Client: The target is an ATP-binding protein from Streptomyces.

Target sequence: MSSATAPHRVSAAPSLAVTLENTPEAAAVARDVAGDFLKGLGPPPDRDASDAVVLIVSELVTNAVRHTLTRTCTLSLAAAPGTVTVAVSDASPRPPCERNPDVRGEGGGFGWPMVRRLAVSTSVETSAQGKTVTAVVAREGRRSA

Starting antibody Fv, numbered sequentially along each chain: VH: QVQLQESGPGLVKPSETLSLTCTVSGFPIGGYSWHWVRQAPGKGLEWLGVIIGTTLTLYNTPFTSRLTISVDTSKNQFSLKLSSVTAADTAVYYCARTRNGEFAHWGQGTLVTVSS VL: EIVLTQSPDFQSVTPKEKVTITCRASQSIGDDLHWYQQKPDQSPKLLIKHASELESGIPSRFSGSGSGTDFTLTINSLEAEDAATYYCQQGYVLPLTFGQGTKLEIK

Structure prediction before any mutation:
């Protein structure tokens, strides 16, 4: 009880929304924010789950920054019993695309298929005002087979 | 390249509010996690709280009723207010930034003395 | 809240000797343990991050090891400039917490 932070008013679970500028640093900033958000959960997700959240954040933000001419995107994080939800919104209605994993030589193995593999569910919602890509991640990591 | 500098009054009367500002240079304040840490004279380091992504504040339990951390993005500053101070709040106050839980960037610290 | 207990609280050491400081966490924190040096009237300075990663610009005589609950900072050949107070800090969960400090003095 006392080791837990006092409840943030009547909120059942912490959440966060941050506006990211469309810069080369956006994914790094997003990873840092996500890592810090996870440390504020009592308890934090296990290591595999935390890594999955950070990787998904990095991929979704990279996609939003790459595929839009808008100046910003929004990263949203929300915790619930057993899950963490990652959402990235921008003003582009274009859905995410699979990247060719052998093109880069750096983070090139990650993309939408990786997000779908790491998340328990994913969705894309589009409208005239833009697009939101959502991934839900379990807070308990998965044992490697 | 990232520089943090604390400013504010060095003397505060008991029962009043301690107010400090951290000015961030060399990097926009949005999107990172910004902390206040203090150190009473001759004592160790005590984490006070954090603001994450300019919107989510989390405070160490002893301070939840007295502490407010806020951001002014137009000035690239974040601030500390600690109400109802006593002599026990006399300390050097540091602002700092974390990356994945470690403090690589600290301000120089500012001594605040609580005295009549 | 995770309590970090350092040992020793104080140590007087001859130059060029090897110094070992330990930090014990009240629960497992994986490798989310960081070490700082603080000289009088200065801000803490990050030395070692994530238990064993040397921060850029820190002399190689500093090293760290451990995981879980038991961590060690080692100074392999103490220099006069290493006289300072050393703190461990866990970055695993909020509230972030620090050890009580270990003061090193030169004989």
């Amino acid at each position: 009880m006392s080791s837990a932070t006092a409840p943030h008013r009547v909120s059942a679970a912490p959440s966060l929304a941050v506006t990211l500028e469309n810069t080369p640093e956006a994914a790094a900033v997003a990873r840092d924010v996500a890592g810090d958000f996870l440390k504020g959960l009592g308890p934090p997700p296990d290591r595999d789950a935390s890594d999955a959240v950070v990787l998904i954040v990095s991929e979704l933000v990279t996609n939003a920054v790459r595929h839009t001419l808008t100046r910003t995107c929004t990263l949203s994080l929300a915790a619930a019993p057993g899950t963490v939800t990652v959402a990235v919104s921008d003003a582009s209605p274009r859905p995410p695309c699979e990247r060719n994993p052998d093109v880069r030589g750096e983070g090139g193995g990650f993309g939408w298929p990786m997000v779908r593999r790491l998340a328990v569910s994913t969705s894309v919602e589009t409208s005239a005002q833009g697009k939101t890509v959502t991934a839900v991640v379990a807070r308990e990591g998965r044992r490697s087979a | 390249q990232v520089q943090l500098q604390e400013s504010g009054p060095g003397l505060v009367k008991p029962s009043e509010t301690l107010s400090l500002t951290c000015t961030v240079s060399g990097f926009p304040i949005g999107g990172y996690s910004w902390h206040w840490v203090r150190q009473a004279p001759g004592k160790g380091l005590e984490w006070l709280g954090v603001i994450i992504g300019t919107t989510l504040t989390l405070y160490n339990t002893p301070f939840t009723s007295r502490l407010t951390i806020s951001v002014d993005t137009s000035k690239n500053q974040f601030s500390l207010k600690l109400s109802s101070v006593t002599a026990a709040d006399t300390a050097v106050y540091y602002c700092a930034r974390t990356r994945n839980g470690e403090f690589a960037h600290w301000g120089q610290g500012t001594l605040v003395t609580v005295s009549s | 809240e995770i309590v970090l207990t350092q040992s020793p609280d104080f140590q007087s050491v001859t130059p060029k000797e090897k110094v070992t400081i330990t930090c014990r966490a009240s629960q497992s924190i994986g490798d989310d343990l960081h070490w700082y040096q603080q000289k009088p009237d200065q801000s803490p300075k990050l030395l070692i991050k994530h238990a064993s990663e040397l921060e850029s610009g820190i002399p190689s005589r500093f090293s760290g090891s451990g995981s879980g609950t038991d961590f060690t900072l080692t100074i392999n050949s103490l220099e006069a400039e290493d006289a300072a107070t050393y703190y461990c800090q866990q970055g695993y969960v909020l509230p972030l917490t620090f050890g009580q400090g270990t003061k090193l003095e030169i004989k």

Consultant: All structures and binding outcomes here are computational predictions, not measurements.

Client: The first trial changes heavy-chain serine 33 to lysine. What happens?

Consultant: Ser33 rests against the target's Asp36 and hydrogen-bonds to it. The mutant is expected to be a far weaker binder. It has no reliable pose, but lysine may be too long for this site despite its complementary charge.

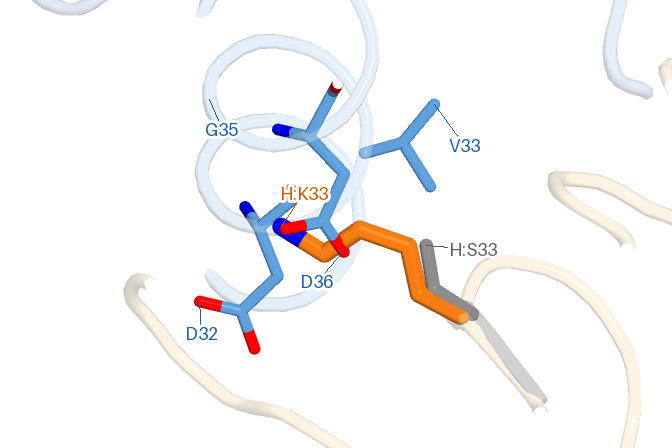
Heavy-chain serine 33 to lysine, overlaid on the parent pose near target Asp32 and Asp36, with the old side chain gray, the new one orange and the target blue. These views use one predicted model apiece and draw its polar contacts as dashes; the discussion ignores those that don't recur across predictions.

Client: What about heavy-chain threonine 55 to tyrosine with light-chain tyrosine 92 to phenylalanine?

Consultant: Thr55 grazes target Leu16 and Ala17, and Tyr92 grazes target Lys39 and Pro44. The pair scores far below the parent sequence. No dependable pose emerges, and neither mutation can be blamed alone.

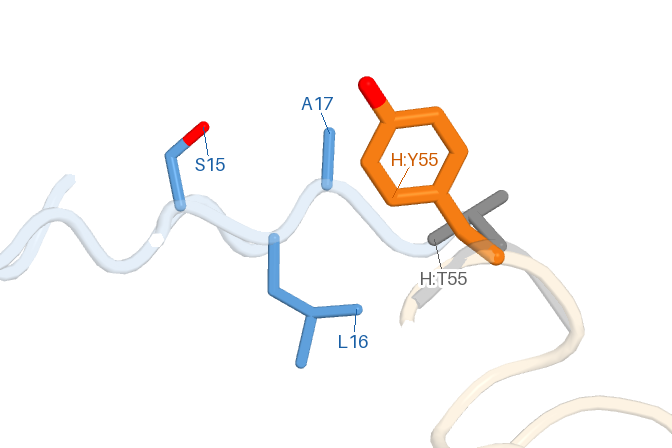
Heavy-chain threonine 55 to tyrosine, beside target Ser15, Leu16 and Ala17.

Client: And heavy-chain glycine 31 to threonine?

Consultant: Gly31 only brushes target Val18, Val29 and Val33. The predicted effect is positive, so this becomes the parent sequence. Thr31 packs against Val29, probably filling space that glycine leaves empty. Elsewhere, heavy-chain Tyr32 meets target Asp32, heavy-chain Leu58 meets target Gly40, and heavy-chain Thr98 hydrogen-bonds to target Asp36.

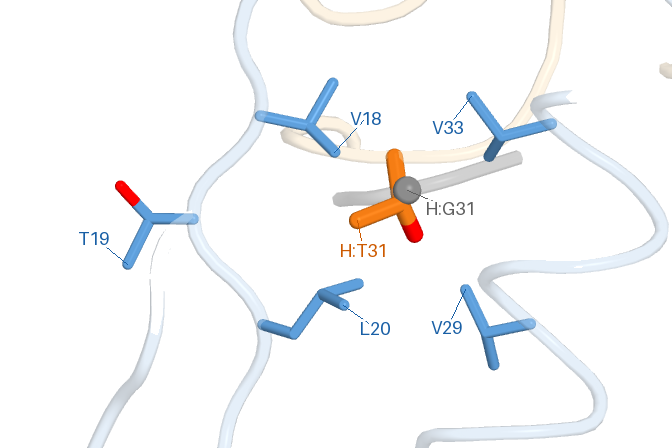
Heavy-chain glycine 31 to threonine, with target Val18, Val29 and Val33.

Client: How does heavy-chain serine 33 to aspartate fare?

Consultant: This replaces the serine bonded to target Asp36. Predicted affinity is much lower, with no trustworthy pose. Crowding and repulsion between two carboxylates are plausible causes.

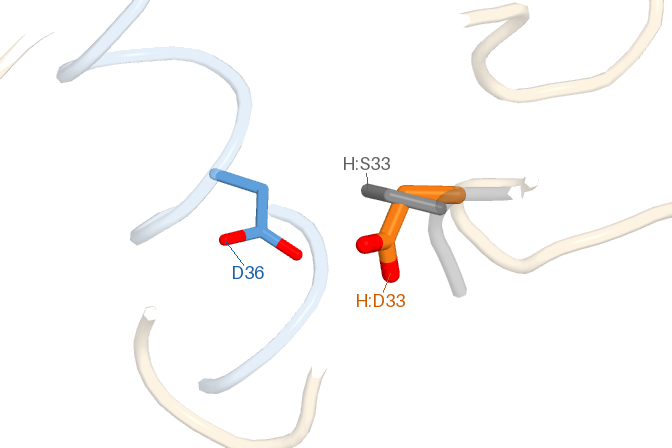
Heavy-chain serine 33 to aspartate, overlaid on the parent pose beside target Asp36.

Client: What does light-chain leucine 94 to tyrosine do?

Consultant: Leu94 lies against target Lys39 and Gly40, with a backbone-to-backbone hydrogen bond to Lys39. The mutation is expected to help and is carried forward. Tyr94 keeps those contacts and adds packing and a hydrogen bond with target Asp36, likely because its ring carries a polar group far enough to reach. Heavy-chain Asn100 gains a backbone hydrogen bond to target Asp32. In exchange, the heavy chain loses Ser33's packing and the recent Leu58 and Thr98 contacts.

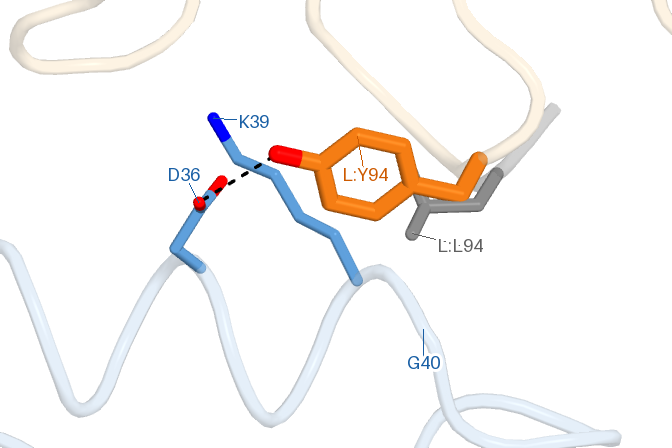
Light-chain leucine 94 to tyrosine, with target Asp36, Lys39 and Gly40.

Client: Suppose a trial pairs heavy-chain threonine 98 to histidine with light-chain glycine 91 to valine.

Consultant: Thr98 now skims target Asp32 and Asp36, while the Gly91 backbone hydrogen-bonds to target Lys39. The predicted effect is strongly negative. His98 bonds to Asp36 and Val91 keeps the backbone bond, but light-chain Tyr94 loses its bond to Asp36. Either larger side chain could be crowding that area.

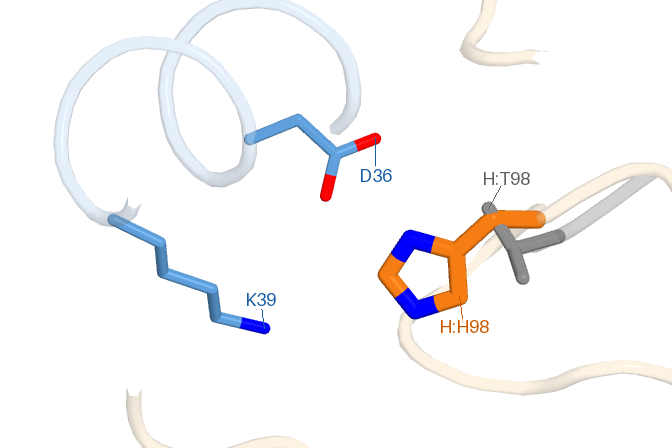
Heavy-chain threonine 98 to histidine, near target Asp36 and Lys39.

Client: What of heavy-chain serine 33 to lysine together with heavy-chain leucine 58 to asparagine?

Consultant: Ser33 still bonds to target Asp36, and Leu58 has only glancing contact with target Val10 and Gly40. This variant scores far below the parent sequence and cannot be placed with confidence. Lysine may suffice to explain it, given the first trial, so the effect of Asn58 is unknown.

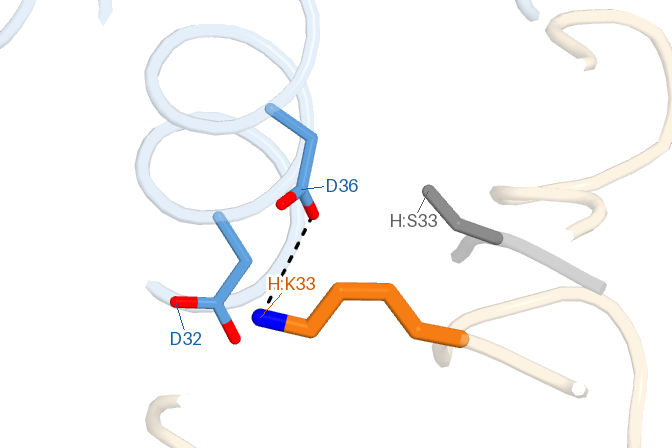
Heavy-chain serine 33 to lysine, with target Asp32 and Asp36.

Client: And heavy-chain threonine 31 to valine?

Consultant: Thr31 sits against target Val29. Predicted affinity is essentially unchanged, and threonine stays. The similarly shaped valine makes the same contact, suggesting that shape matters more than the hydroxyl in this pose.

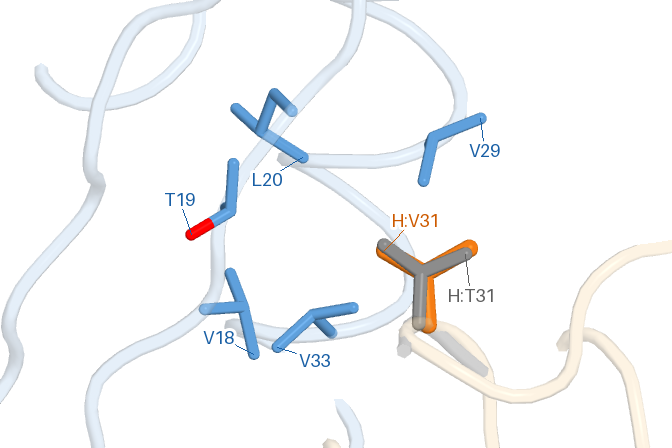
Heavy-chain threonine 31 to valine, near target Thr19, Val29 and Val33.

Client: How about heavy-chain serine 33 to threonine?

Consultant: Serine's contact is again its hydrogen bond to target Asp36. The mutation is expected to hurt badly. Thr33 keeps the bond and packs against Asp36, and heavy-chain Leu58 regains target Gly40. However, heavy-chain Thr31 loses its packing with target Val29, and heavy-chain Tyr32 and Asn100 lose contacts with target Asp32. Even one extra methyl group seems to displace the neighbors.

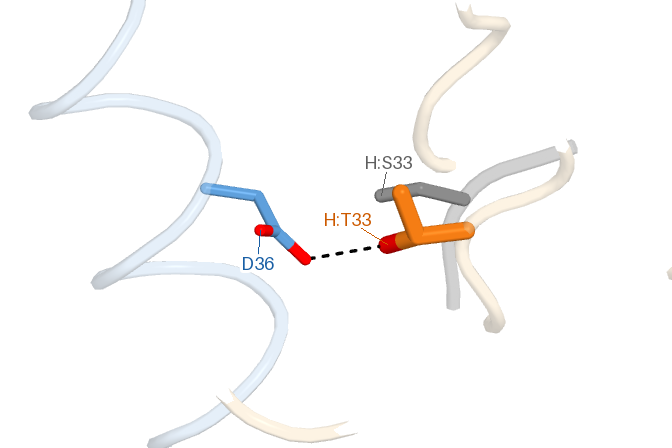
Heavy-chain serine 33 to threonine, beside target Asp36.

Client: What follows from light-chain tyrosine 94 to asparagine?

Consultant: Tyr94 touches target Asp36, Lys39 and Gly40, hydrogen-bonding to the first two. The mutant is expected to be a much weaker binder. Asn94 holds Lys39 and Gly40 but loses Asp36, the pose shifts, and heavy-chain Leu58 settles against Gly40. Asparagine is probably too short to replace tyrosine, although both are polar.

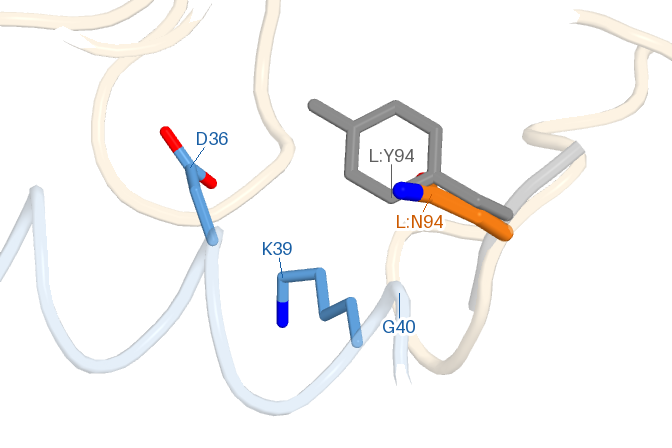
Light-chain tyrosine 94 to asparagine, with target Asp36, Lys39 and Gly40.

Client: And heavy-chain tyrosine 32 to phenylalanine with light-chain tyrosine 94 to lysine?

Consultant: Tyr32 leans on target Val29 and Asp32, while Tyr94 spans target Asp36, Lys39 and Gly40. Predicted affinity is far lower, and no reliable pose is found. Losing the ring at 94 and putting a positive charge near Lys39 could be responsible, though this trial alone cannot separate the mutations.

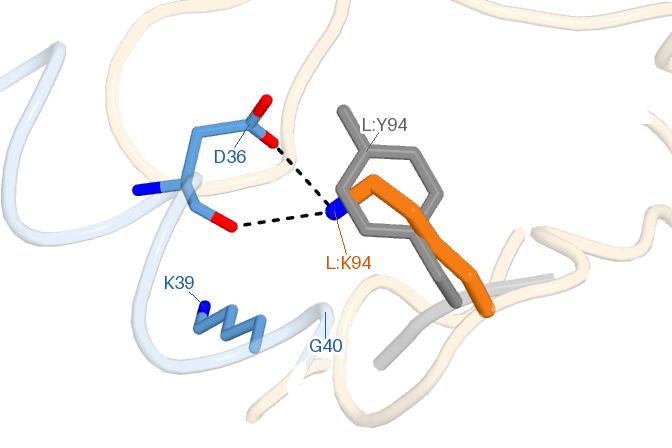
Light-chain tyrosine 94 to lysine, near target Asp36, Lys39 and Gly40.

Client: What does heavy-chain tyrosine 32 to phenylalanine do alone?

Consultant: Tyr32 starts from the same contacts with target Val29 and Asp32. The variant scores about level with the parent sequence, which is retained. Phe32 preserves both contacts, so the hydroxyl looks dispensable. That points to light-chain Lys94 as the main problem in the previous trial.

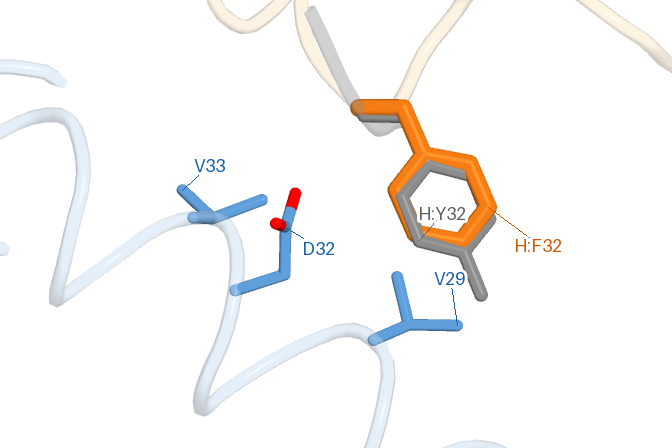
Heavy-chain tyrosine 32 to phenylalanine, with target Val29, Asp32 and Val33.

Client: How about isoleucine 52 to leucine and leucine 58 to tyrosine, both in the heavy chain?

Consultant: Ile52 packs against target Leu16 and Asp36, while Leu58 hardly reaches target Val10 and Gly40. The double mutant is expected to be a stronger binder and becomes the parent sequence. Leu52 adds target Phe37 to its contacts, and Tyr58 lies against Gly40 and hydrogen-bonds to its backbone. Fuller hydrophobic packing and the new bond may both contribute, but neither mutation is isolated.

The pose also shifts. Heavy-chain Thr31 trades target Val29 for a hydrogen bond to the target's Thr19 backbone, and heavy-chain Leu56 moves from target Leu16 to Pro14. Heavy-chain Ser33 packs against target Asp36 again, while heavy-chain Asn100 loses its bond to target Asp32.

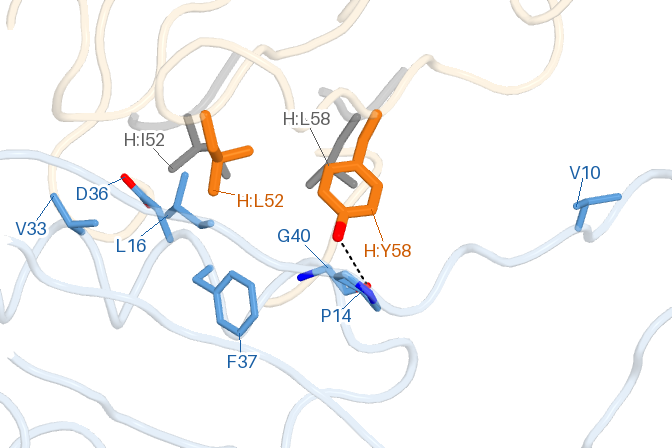
Heavy-chain isoleucine 52 to leucine and leucine 58 to tyrosine, with target Leu16, Asp36, Phe37 and Gly40.

Client: And heavy-chain asparagine 100 to tryptophan?

Consultant: Asn100 rests on target Gly35, hydrogen-bonds to target Lys39 and bonds through its backbone to target Asp36. The predicted effect is negative, so asparagine stays. Trp100 touches target Asp32, Gly35 and Val54, hydrogen-bonds to Asp32, and bonds through its backbone to Asp36 and Lys39. Heavy-chain Tyr32 also gains a bond to Asp32. Heavy-chain Thr31 exchanges its bond to target Thr19 for packing with Val18 and Val29, and heavy-chain Thr98 loses a bond to Asp36 that the parent sequence had recovered. The lost bonds may outweigh the gains, but the contacts do not clearly explain the result.

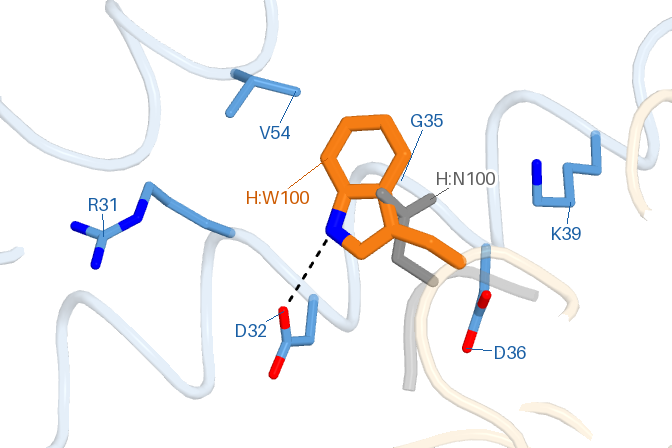
Heavy-chain asparagine 100 to tryptophan, with target Asp32, Gly35, Asp36, Lys39 and Val54.

Client: Which design comes out best overall?

Consultant: The one combining heavy-chain Thr31, Leu52 and Tyr58 with light-chain Tyr94. Its predicted affinity is far higher than the starting antibody's, and its interface is confidently modelled.

Final sequence: VH: QVQLQESGPGLVKPSETLSLTCTVSGFPIGTYSWHWVRQAPGKGLEWLGVILGTTLTYYNTPFTSRLTISVDTSKNQFSLKLSSVTAADTAVYYCARTRNGEFAHWGQGTLVTVSS VL: EIVLTQSPDFQSVTPKEKVTITCRASQSIGDDLHWYQQKPDQSPKLLIKHASELESGIPSRFSGSGSGTDFTLTINSLEAEDAATYYCQQGYVYPLTFGQGTKLEIK

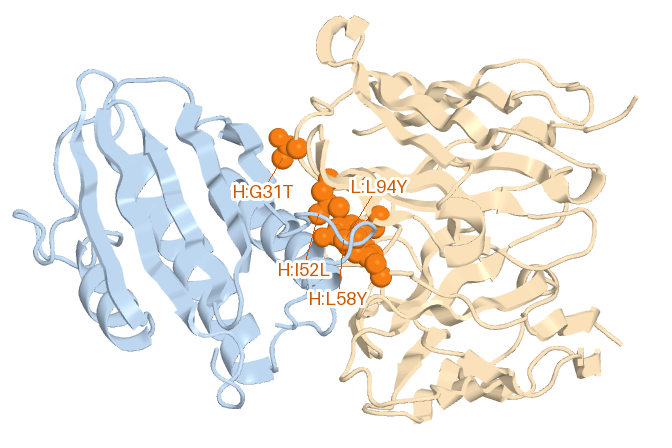
The whole final complex, with the target pale blue, the binder pale orange and the side chains that differ from the start as orange spheres.

Client: So what does this target want from a binder?

Consultant: The predictions favor hydrogen bonds centered on the target's helical Asp36 and Lys39, with packing on either side. At that center they favor a small serine at heavy-chain 33 and tyrosine's long, polar-tipped ring at light-chain 94. Heavy-chain Thr98 and Asn100 add hydrogen bonds, as do the backbones of heavy-chain Gly101 and light-chain Gly91.

Around it, they favor a small branched residue at heavy-chain 31, and accept either tyrosine or phenylalanine at heavy-chain 32, against target Val29. Heavy-chain Leu52 and Tyr58 are favored as a pair, covering target Leu16, Phe37 and Gly40.

They disfavor larger or charged residues at heavy-chain 33, asparagine and probably lysine at light-chain 94, and tryptophan at heavy-chain 100. Heavy-chain His98 with light-chain Val91 is also disfavored, as is heavy-chain Tyr55 with light-chain Phe92. Neither an opposite charge nor extra contact guarantees higher predicted affinity here.